The target is a DUF3783 domain-containing protein from Acetoanaerobium, possibly a single domain of it: MEKIILYGLNDERTKQIHELLNNHGFENIKFISNEMSNCITGFLHDLDGYTPDRKDGVKAPEIEFMMISGFDGERINQLVSAFKTNQIERPVTSALTPSNKDWIFADLVNEVYEEHLYMTSQMNNQK

The starting design is a 73-residue minibinder: SFAEEYEAAKGDPEKLQALVDKVLEDMAELRAKSQQPQTIDDMMDALRRALRSGNVLVIFNLIELYESFKARQ

Predicted complex (target, then binder):
Amino acid sequence: MEKIILYGLNDERTKQIHELLNNHGFENIKFISNEMSNCITGFLHDLDGYTPDRKDGVKAPEIEFMMISGFDGERINQLVSAFKTNQIERPVTSALTPSNKDWIFADLVNEVYEEHLYMTSQMNNQK
Amino acid sequence: SFAEEYEAAKGDPEKLQALVDKVLEDMAELRAKSQQPQTIDDMMDALRRALRSGNVLVIFNLIELYESFKARQ
Repeated sequence: MEKIILYGLNDERTKQIHELLNNHGFENIKFISNEMSNCITGFLHDLDGYTPDRKDGVKAPEIEFMMISGFDGERINQLVSAFKTNQIERPVTSALTPSNKDWIFADLVNEVYEEHLYMTSQMNNQK
Repeated sequence: SFAEEYEAAKGDPEKLQALVDKVLEDMAELRAKSQQPQTIDDMMDALRRALRSGNVLVIFNLIELYESFKARQ
């Protein structure tokens, strides 16, 4: 089952992205608050065997983030294309994996954001 | 090319893991004879991190970055 988790969007971006996703056939969407960002990633994806455990004192950075699960390659391409063809900026994005399902979500958001910054820096240096 | 193999692998965690391992081996071979071994180390570290974090789109970009770098050696 396909699932999309969205974090860090303001009200305008939430409405814009929610409508974009629904209009392109992406319907299983869950919004995560900063308060919930110290939960285990697998719990937030509603995976079996995960409890609502939290890591005290941990919060995700205040950035836009999207996490996907249950997508094959074609569906990933369709998701990316929906943002691109409608000229809507896509949040920093990660896919659920056997490894990252056990991470604290806030740690994952921070890690994926750092990777985004690295790649942006490298692309600018290539030009 | 690795970038072409990525398209077949991106939605399949096992195939993606295998591809990244293959790219890392290629990077290690180039590193051994490169005049810029730290640049390759940084790309290897970034690629390992992206695989663990599920950053599937950055994996593609890192592979393209590496192939471009390799072509200029």

On the target, the site includes a helix bearing Ile76, Asn77 and Val80, a strand and loop from Thr93 to Pro98, and a long helix presenting Glu111, Glu114, Glu115, Tyr118 and Met119. The binder meets it mainly with its third and fourth helices and the loop between them.

All structures here are computer models, and every effect on binding is a prediction drawn from them, not a measurement. Each round edits the baseline, the best binder so far. Edited residues are always the binder's.

## Round 1: Position 56

What does isoleucine do in place of Val56, which starts the fourth helix and only grazes target Ala95?

Result: The predicted effect is positive, and Ile56 enters the baseline. It packs against target Ile76 and Ala95, so its extra carbon probably fills hydrophobic space that valine leaves open.

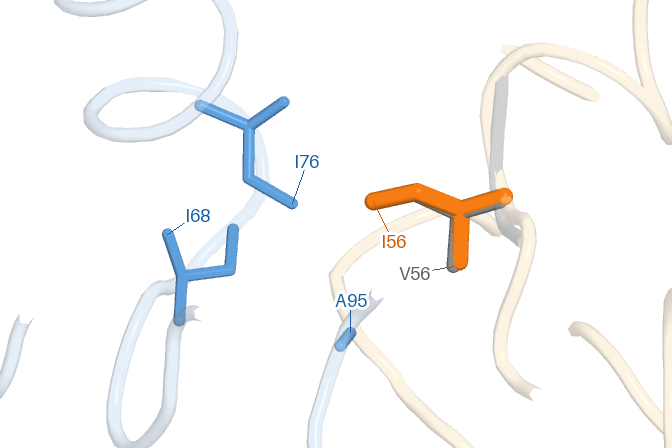
Isoleucine in place of Val56 near target Ile68, Ile76 and Ala95, with the old side chain gray, the new one orange and target residues blue. Here and below, any dashes link polar atoms that lie close in one sampled model; a bond that most other predictions lack is treated as absent in the text.

## Round 2: Position 54

Loop residue Gly54 hydrogen-bonds backbone to backbone with target Ala95. What happens with leucine in its place?

Result: The variant scores far below the baseline and cannot be docked with confidence. Such close backbone contact may leave little room for a side chain, or require a bend that glycine adopts most easily.

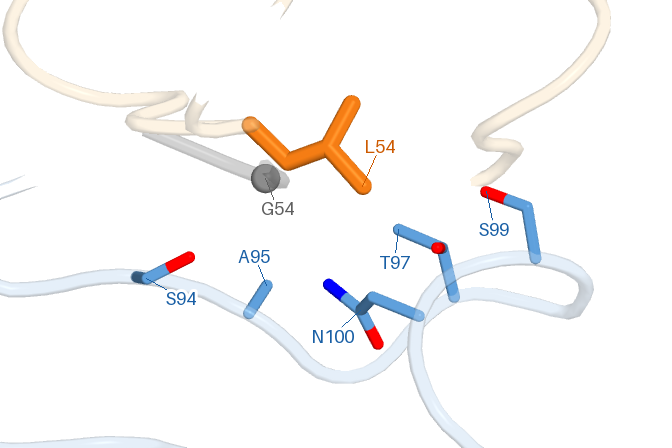
Leucine in place of Gly54, with target Ser94, Ala95 and Thr97.

## Round 3: Positions 57 and 60

In the fourth helix, Leu57 rests on target Val80, while Phe60 has no consistent partner. How do phenylalanine in place of Leu57 and glycine in place of Phe60 fare?

Result: The pair is expected to enhance affinity, and both edits are kept. Phe57 spans target Ile76, Val80, Arg90 and Thr93, and binder Lys10 gains packing on target Ile76. Gly60 stays out of contact. The ring's wider coverage is a plausible cause, though neither edit is tested alone.

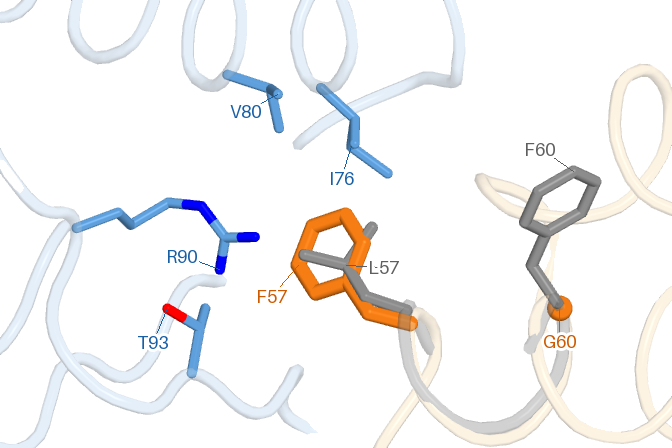
Phenylalanine in place of Leu57 and glycine in place of Phe60, with target Ile76, Val80, Arg90 and Thr93.

## Round 4: Positions 10, 46 and 49

Binder Lys10, in the first helix, packs on target Ile76 and hydrogen-bonds to Asn77. In the third helix, Ala46 meets target Tyr118 and Arg49 forms salt bridges with target Glu111 and Glu114. What follows from alanine in place of Lys10, glutamine in place of Ala46 and histidine in place of Arg49?

Result: This is a much poorer predicted binder. Gln46 still meets target Tyr118, but Ala10 only brushes Ile76, and His49 manages just a hydrogen bond to Glu111. The lost salt bridges and Asn77 bond probably outweigh contacts gained elsewhere.

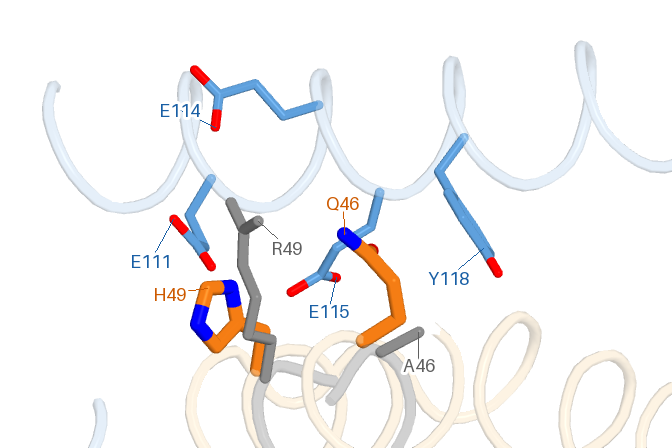
Histidine in place of Arg49 and glutamine in place of Ala46, with target Glu111, Glu114 and Tyr118.

## Round 5: Positions 49 and 53

Beyond salt-bridging Arg49, binder Ser53 ends the third helix, hydrogen-bonding to target Glu115 and, through its backbone, to Ser94 and Asn100. What about glutamate in place of Arg49 and asparagine in place of Ser53?

Result: The change is computed to be strongly unfavorable. Asn53 keeps those bonds and adds target Val112, but Glu49 puts a negative charge beside target Glu111. Repulsion likely contributes, and packing on target Tyr118 and Gln122 also suffers.

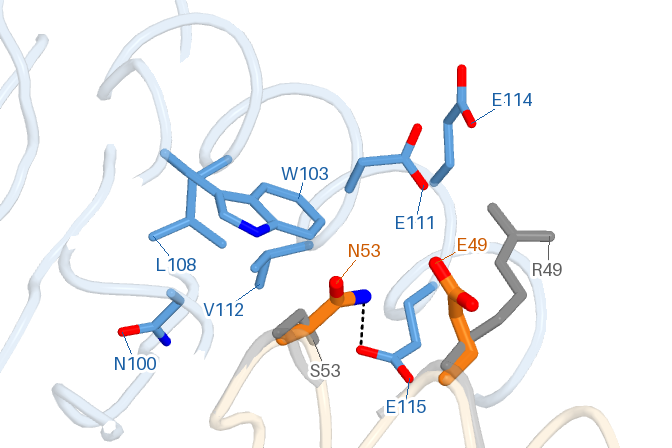
Glutamate in place of Arg49 and asparagine in place of Ser53, with target Glu111, Val112, Glu114 and Glu115.

## Round 6: Positions 7, 57 and 65

Binder Glu7 skims target Asn77, Phe57 covers the patch around target Val80, and Leu65 lies against target Gln122 and Gln126. What comes of arginine in place of Glu7, methionine in place of Phe57 and lysine in place of Leu65?

Result: These edits are expected to reduce affinity sharply. Arg7 finds no lasting partner, Met57 hardly reaches target Arg90, and Lys65 trades packing for a hydrogen bond to target Gln122. Lost hydrophobic contact is the likely cost.

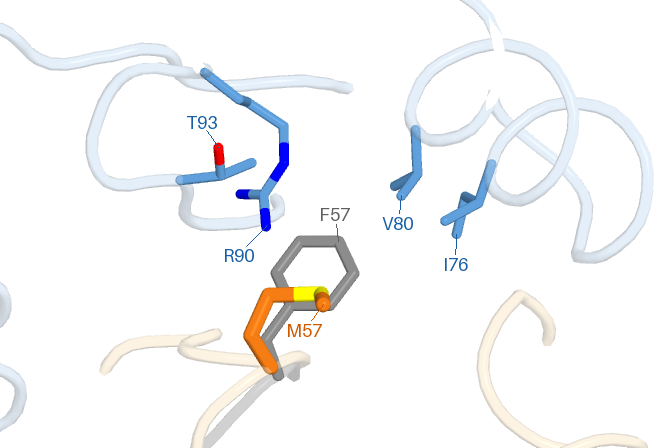
Methionine in place of Phe57, with target Ile76, Val80, Arg90 and Thr93.

## Round 7: Position 61

In the fourth helix, Asn61 lies against target Met119 and Met123. Does aspartate in its place matter?

Result: The predicted effect is neutral, so the baseline stands. Asp61 retains only Met123, but its similar shape appears to serve about equally well.

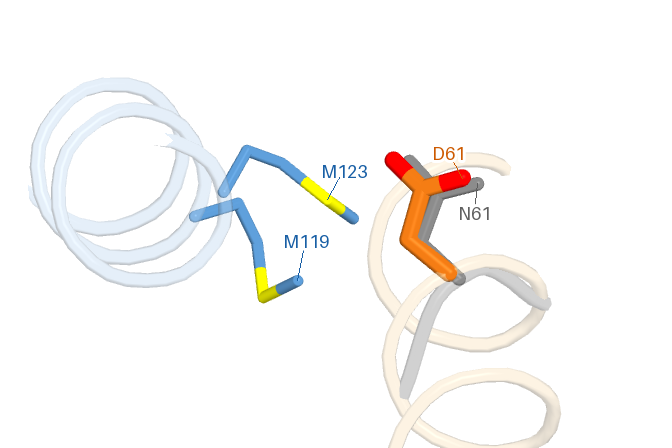
Aspartate in place of Asn61, with target Met119 and Met123.

## Round 8: Position 55

Loop residue Asn55 hydrogen-bonds to target Glu115. How does leucine behave in its place?

Result: The predicted effect is strongly negative. Leu55 packs against target Ser94, Val112 and Glu115 but cannot supply that bond. Binder Arg49 also abandons target Glu111 and Glu114 for Glu115, suggesting that Asn55 helps organize the polar network.

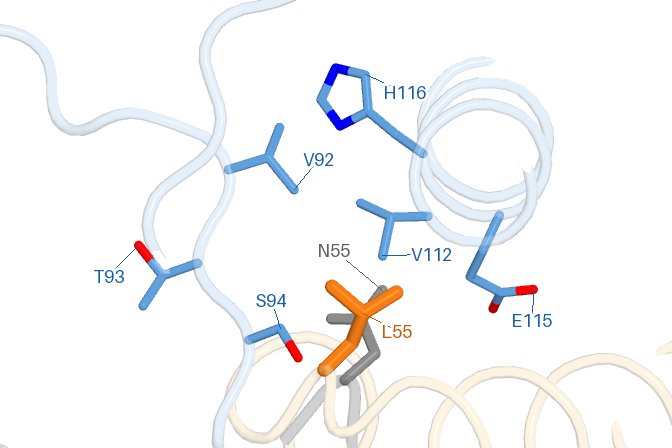
Leucine in place of Asn55, with target Ser94, Val112 and Glu115.

## Round 9: Positions 12, 61 and 62

Binder Asp12 sits in a loop with no regular target contact, Asn61 meets target Met119 and Met123, and Leu62 packs on Met119. What is the effect of serine in place of Asp12, aspartate in place of Asn61 and alanine in place of Leu62?

Result: The variant scores above the baseline, and all three edits carry forward. Ser12 remains unengaged, Asp61 meets both methionines, and Ala62 only grazes Met119. Binder Leu65 gains target Met123, and binder Ser68 hydrogen-bonds to target Gln126. Less bulk at 62 may let the helix settle closer, although only Asp61 has been tested alone, with no predicted gain.

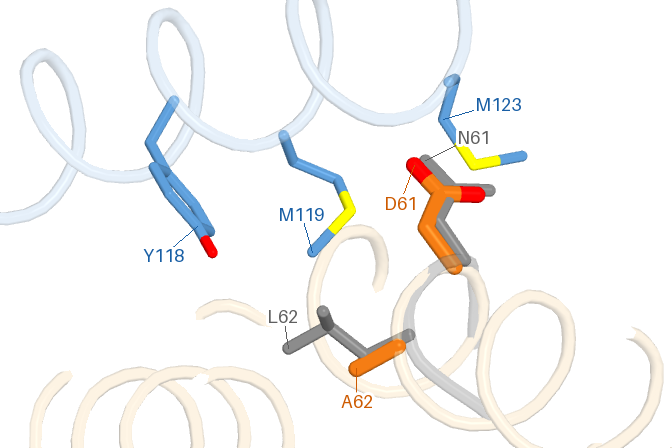
Aspartate in place of Asn61 and alanine in place of Leu62, with target Tyr118, Met119 and Met123.

## Round 10: Position 48

Arg48, in the third helix, has no stable contact with the target. What does lysine do in its place?

Result: It scores about level with the baseline and is not kept. Lys48 preserves the charge and likewise stays clear of the target. Binder Gly54 loses its bond to target Ser94 without evident cost.

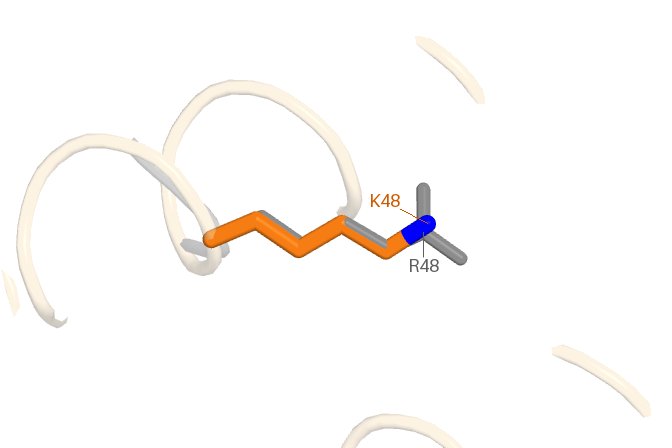
Lysine in place of Arg48, with no target residue near enough to draw.

## Round 11: Positions 53 and 57

Binder Ser53 bonds to target Ser94, Asn100 and Glu115, while Phe57 covers Ile76, Val80, Arg90 and Thr93. How do asparagine in place of Ser53 and aspartate in place of Phe57 fare?

Result: The pair makes a far poorer predicted binder. Asn53 retains its bonds. Asp57 forms a salt bridge with target Arg90 and touches His116, but gives up Ile76 and Val80. Charge pairing seems a poor substitute for the ring, though Asn53 may share the blame.

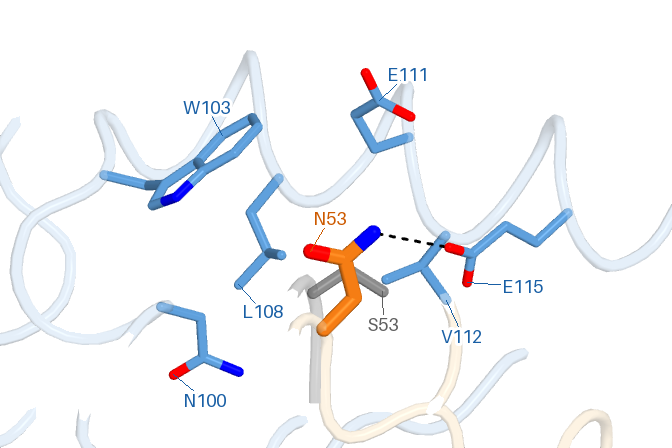
Asparagine in place of Ser53, with target Asn100, Leu108 and Glu115.

## Round 12: Positions 52 and 53

Next to the hydrogen-bonding Ser53, binder Arg52 lightly touches target Thr97, Ser99, Asn100 and Trp103. What about lysine in place of Arg52 and asparagine in place of Ser53?

Result: A large reduction in affinity is expected. Lys52 engages target Ser99 and Trp103, and Asn53 adds Glu111 and Val112, while binder Ala46 loses target Tyr118. The contacts do not readily explain the drop, though crowding at 53 is possible.

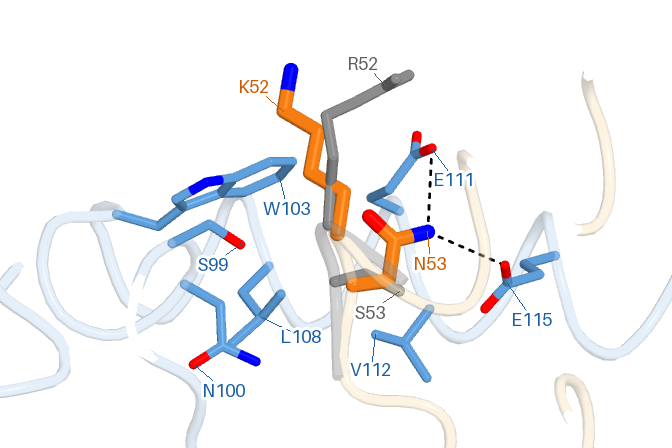
Lysine in place of Arg52 and asparagine in place of Ser53, with target Ser99, Trp103, Glu111 and Val112.

## Round 13: Positions 53, 58 and 68

Binder Ser53 bonds to target Glu115. In the fourth helix, Val58 packs on target Glu115 and Met119, and Ser68 bonds to target Gln126. What follows from valine in place of Ser53, lysine in place of Val58 and phenylalanine in place of Ser68?

Result: The combination is computed to be highly unfavorable. Val53 packs near target Leu108 but loses the Glu115 bond, Lys58 pairs with Glu115 but leaves Met119, and Phe68 finds no partner. Any of these losses could contribute.

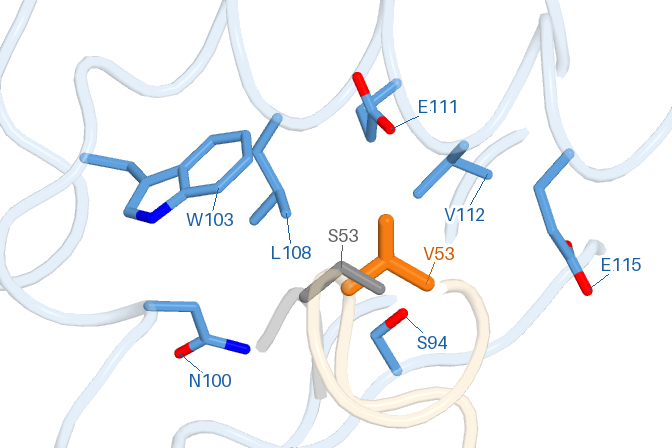
Valine in place of Ser53, with target Leu108, Glu111, Val112 and Glu115.

## Round 14: Positions 49, 56 and 64

Binder Arg49 pairs with target Glu111 and Glu114, Ile56 packs on target Ile76 and Ala95, and Glu64 skims target Met123 and Gln126. What happens with glutamine in place of Arg49, asparagine in place of Ile56 and valine in place of Glu64?

Result: The variant scores far below the baseline, and no reliable binding arrangement emerges. Removing a charged anchor and a hydrophobic one together is a plausible cause.

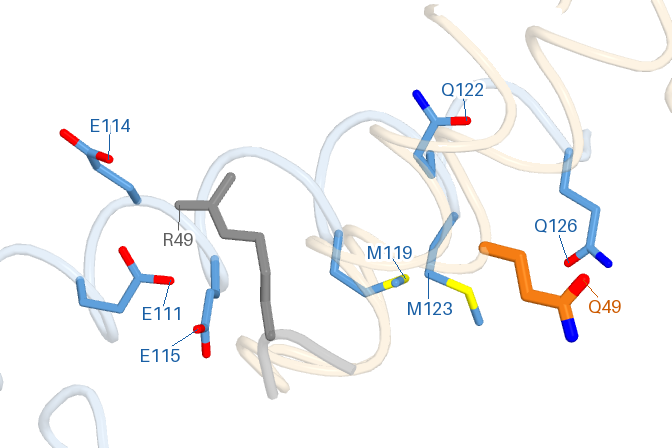
Glutamine in place of Arg49, laid onto the baseline's pose, with target Glu111, Glu114 and Glu115.

## Round 15: Positions 42, 54 and 61

Binder Asp42 brushes target Tyr118, Gly54 bonds to target Ser94 and Ala95, and Asp61 meets target Met119 and Met123. What comes of methionine in place of Asp42, glutamine in place of Gly54 and tryptophan in place of Asp61?

Result: The predicted effect is heavily negative, although Met42 reaches target Gln122 and Trp61 adds His116 and Thr120. Gln54 engages target Thr97 and Ser99 instead of the strand, and binder Ile56 loses target Ile76. As in round 2, a side chain at 54 may dislodge the loop.

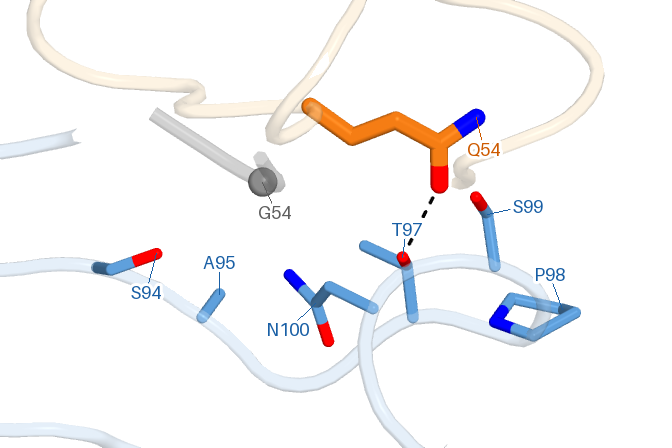
Glutamine in place of Gly54, with target Ser94, Ala95, Thr97 and Ser99.

## Round 16: Positions 57 and 62

Binder Phe57 spans target Ile76, Val80, Arg90 and Thr93, while Ala62 just reaches target Met119. How do tryptophan in place of Phe57 and phenylalanine in place of Ala62 perform?

Result: This is a much poorer predicted binder. Trp57 shifts toward target Ser94, leaving Ile76 and Arg90, and Phe62 packs on target Tyr118 and Met119. Binder Lys10 loses target Gly73 and Ile76, suggesting that the added bulk displaces the binder.

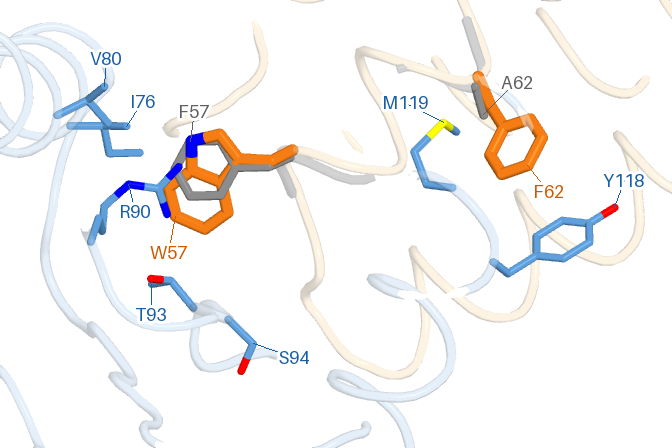
Tryptophan in place of Phe57 and phenylalanine in place of Ala62, with target Val80, Thr93, Tyr118 and Met119.

## Round 17: Positions 50 and 58

Binder Ala50, in the third helix, grazes target Glu115, and Val58 packs on Glu115 and Met119. What about tyrosine in place of Ala50 and lysine in place of Val58?

Result: The pair is expected to reduce affinity greatly. Tyr50 lies on both target residues and Lys58 on Met119 alone, while binder Ala46 and Leu65 lose packing. The larger side chains may wedge the binder away from the target's long helix.

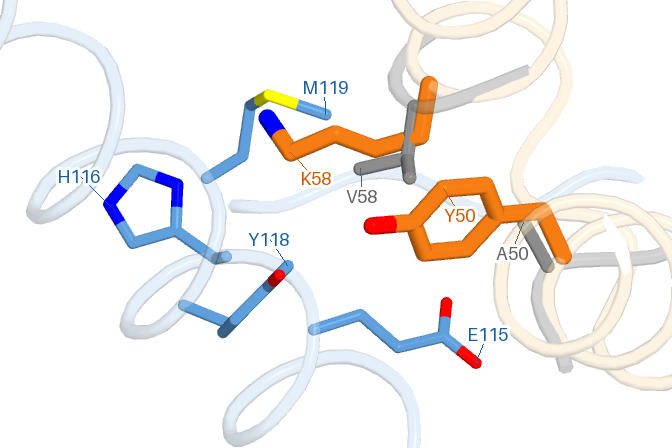
Tyrosine in place of Ala50 and lysine in place of Val58, with target Glu115, Tyr118 and Met119.

## Round 18: Position 36

Loop residue Gln36 makes no persistent target contact. Does phenylalanine in its place matter?

Result: Predicted binding is essentially unchanged, and the baseline stands. Phe36 also stays off the target, which probably explains the indifference.

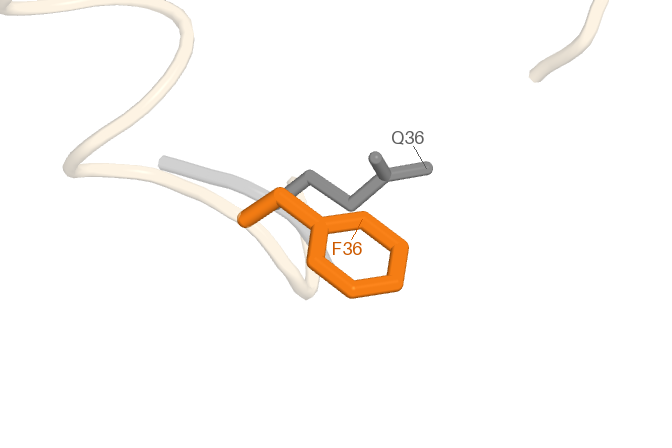
Phenylalanine in place of Gln36, with no target residue near enough to draw.

## What this target wants

The best design is the round 9 baseline, carrying Ser12, Ile56, Phe57, Gly60, Asp61 and Ala62. It scores far above the start, with a confidently modelled interface.

Its sequence is: SFAEEYEAAKGSPEKLQALVDKVLEDMAELRAKSQQPQTIDDMMDALRRALRSGNIFVIGDAIELYESFKARQ

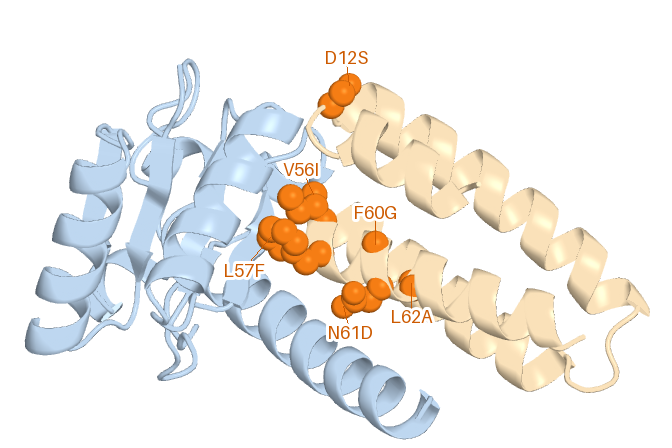
The final complex, with the target pale blue, the binder pale orange and side chains that differ from the start as orange spheres.

The predictions favor hydrophobic binder residues of the right size against target Ile76, Val80 and Ala95: isoleucine at 56 and phenylalanine at 57, with Lys10 alongside bonding to target Asn77. In the binder's loop, they favor Gly54 against the target strand and Asn55 bonding to target Glu115. The target's glutamates are best met by Arg49 and the small, polar Ser53.

Along the target's long helix, the predictions favor compact binder side chains at 46, 50, 58, 61 and 62, followed by Leu65 for packing and Ser68 for a bond to target Gln126. They disfavor a side chain at 54, leucine at 55, loss of positive charge at 49 and extra bulk near target Met119. The evidence is firmest at 54, 55 and 56, where single edits stand alone; most other preferences are inferred from combinations.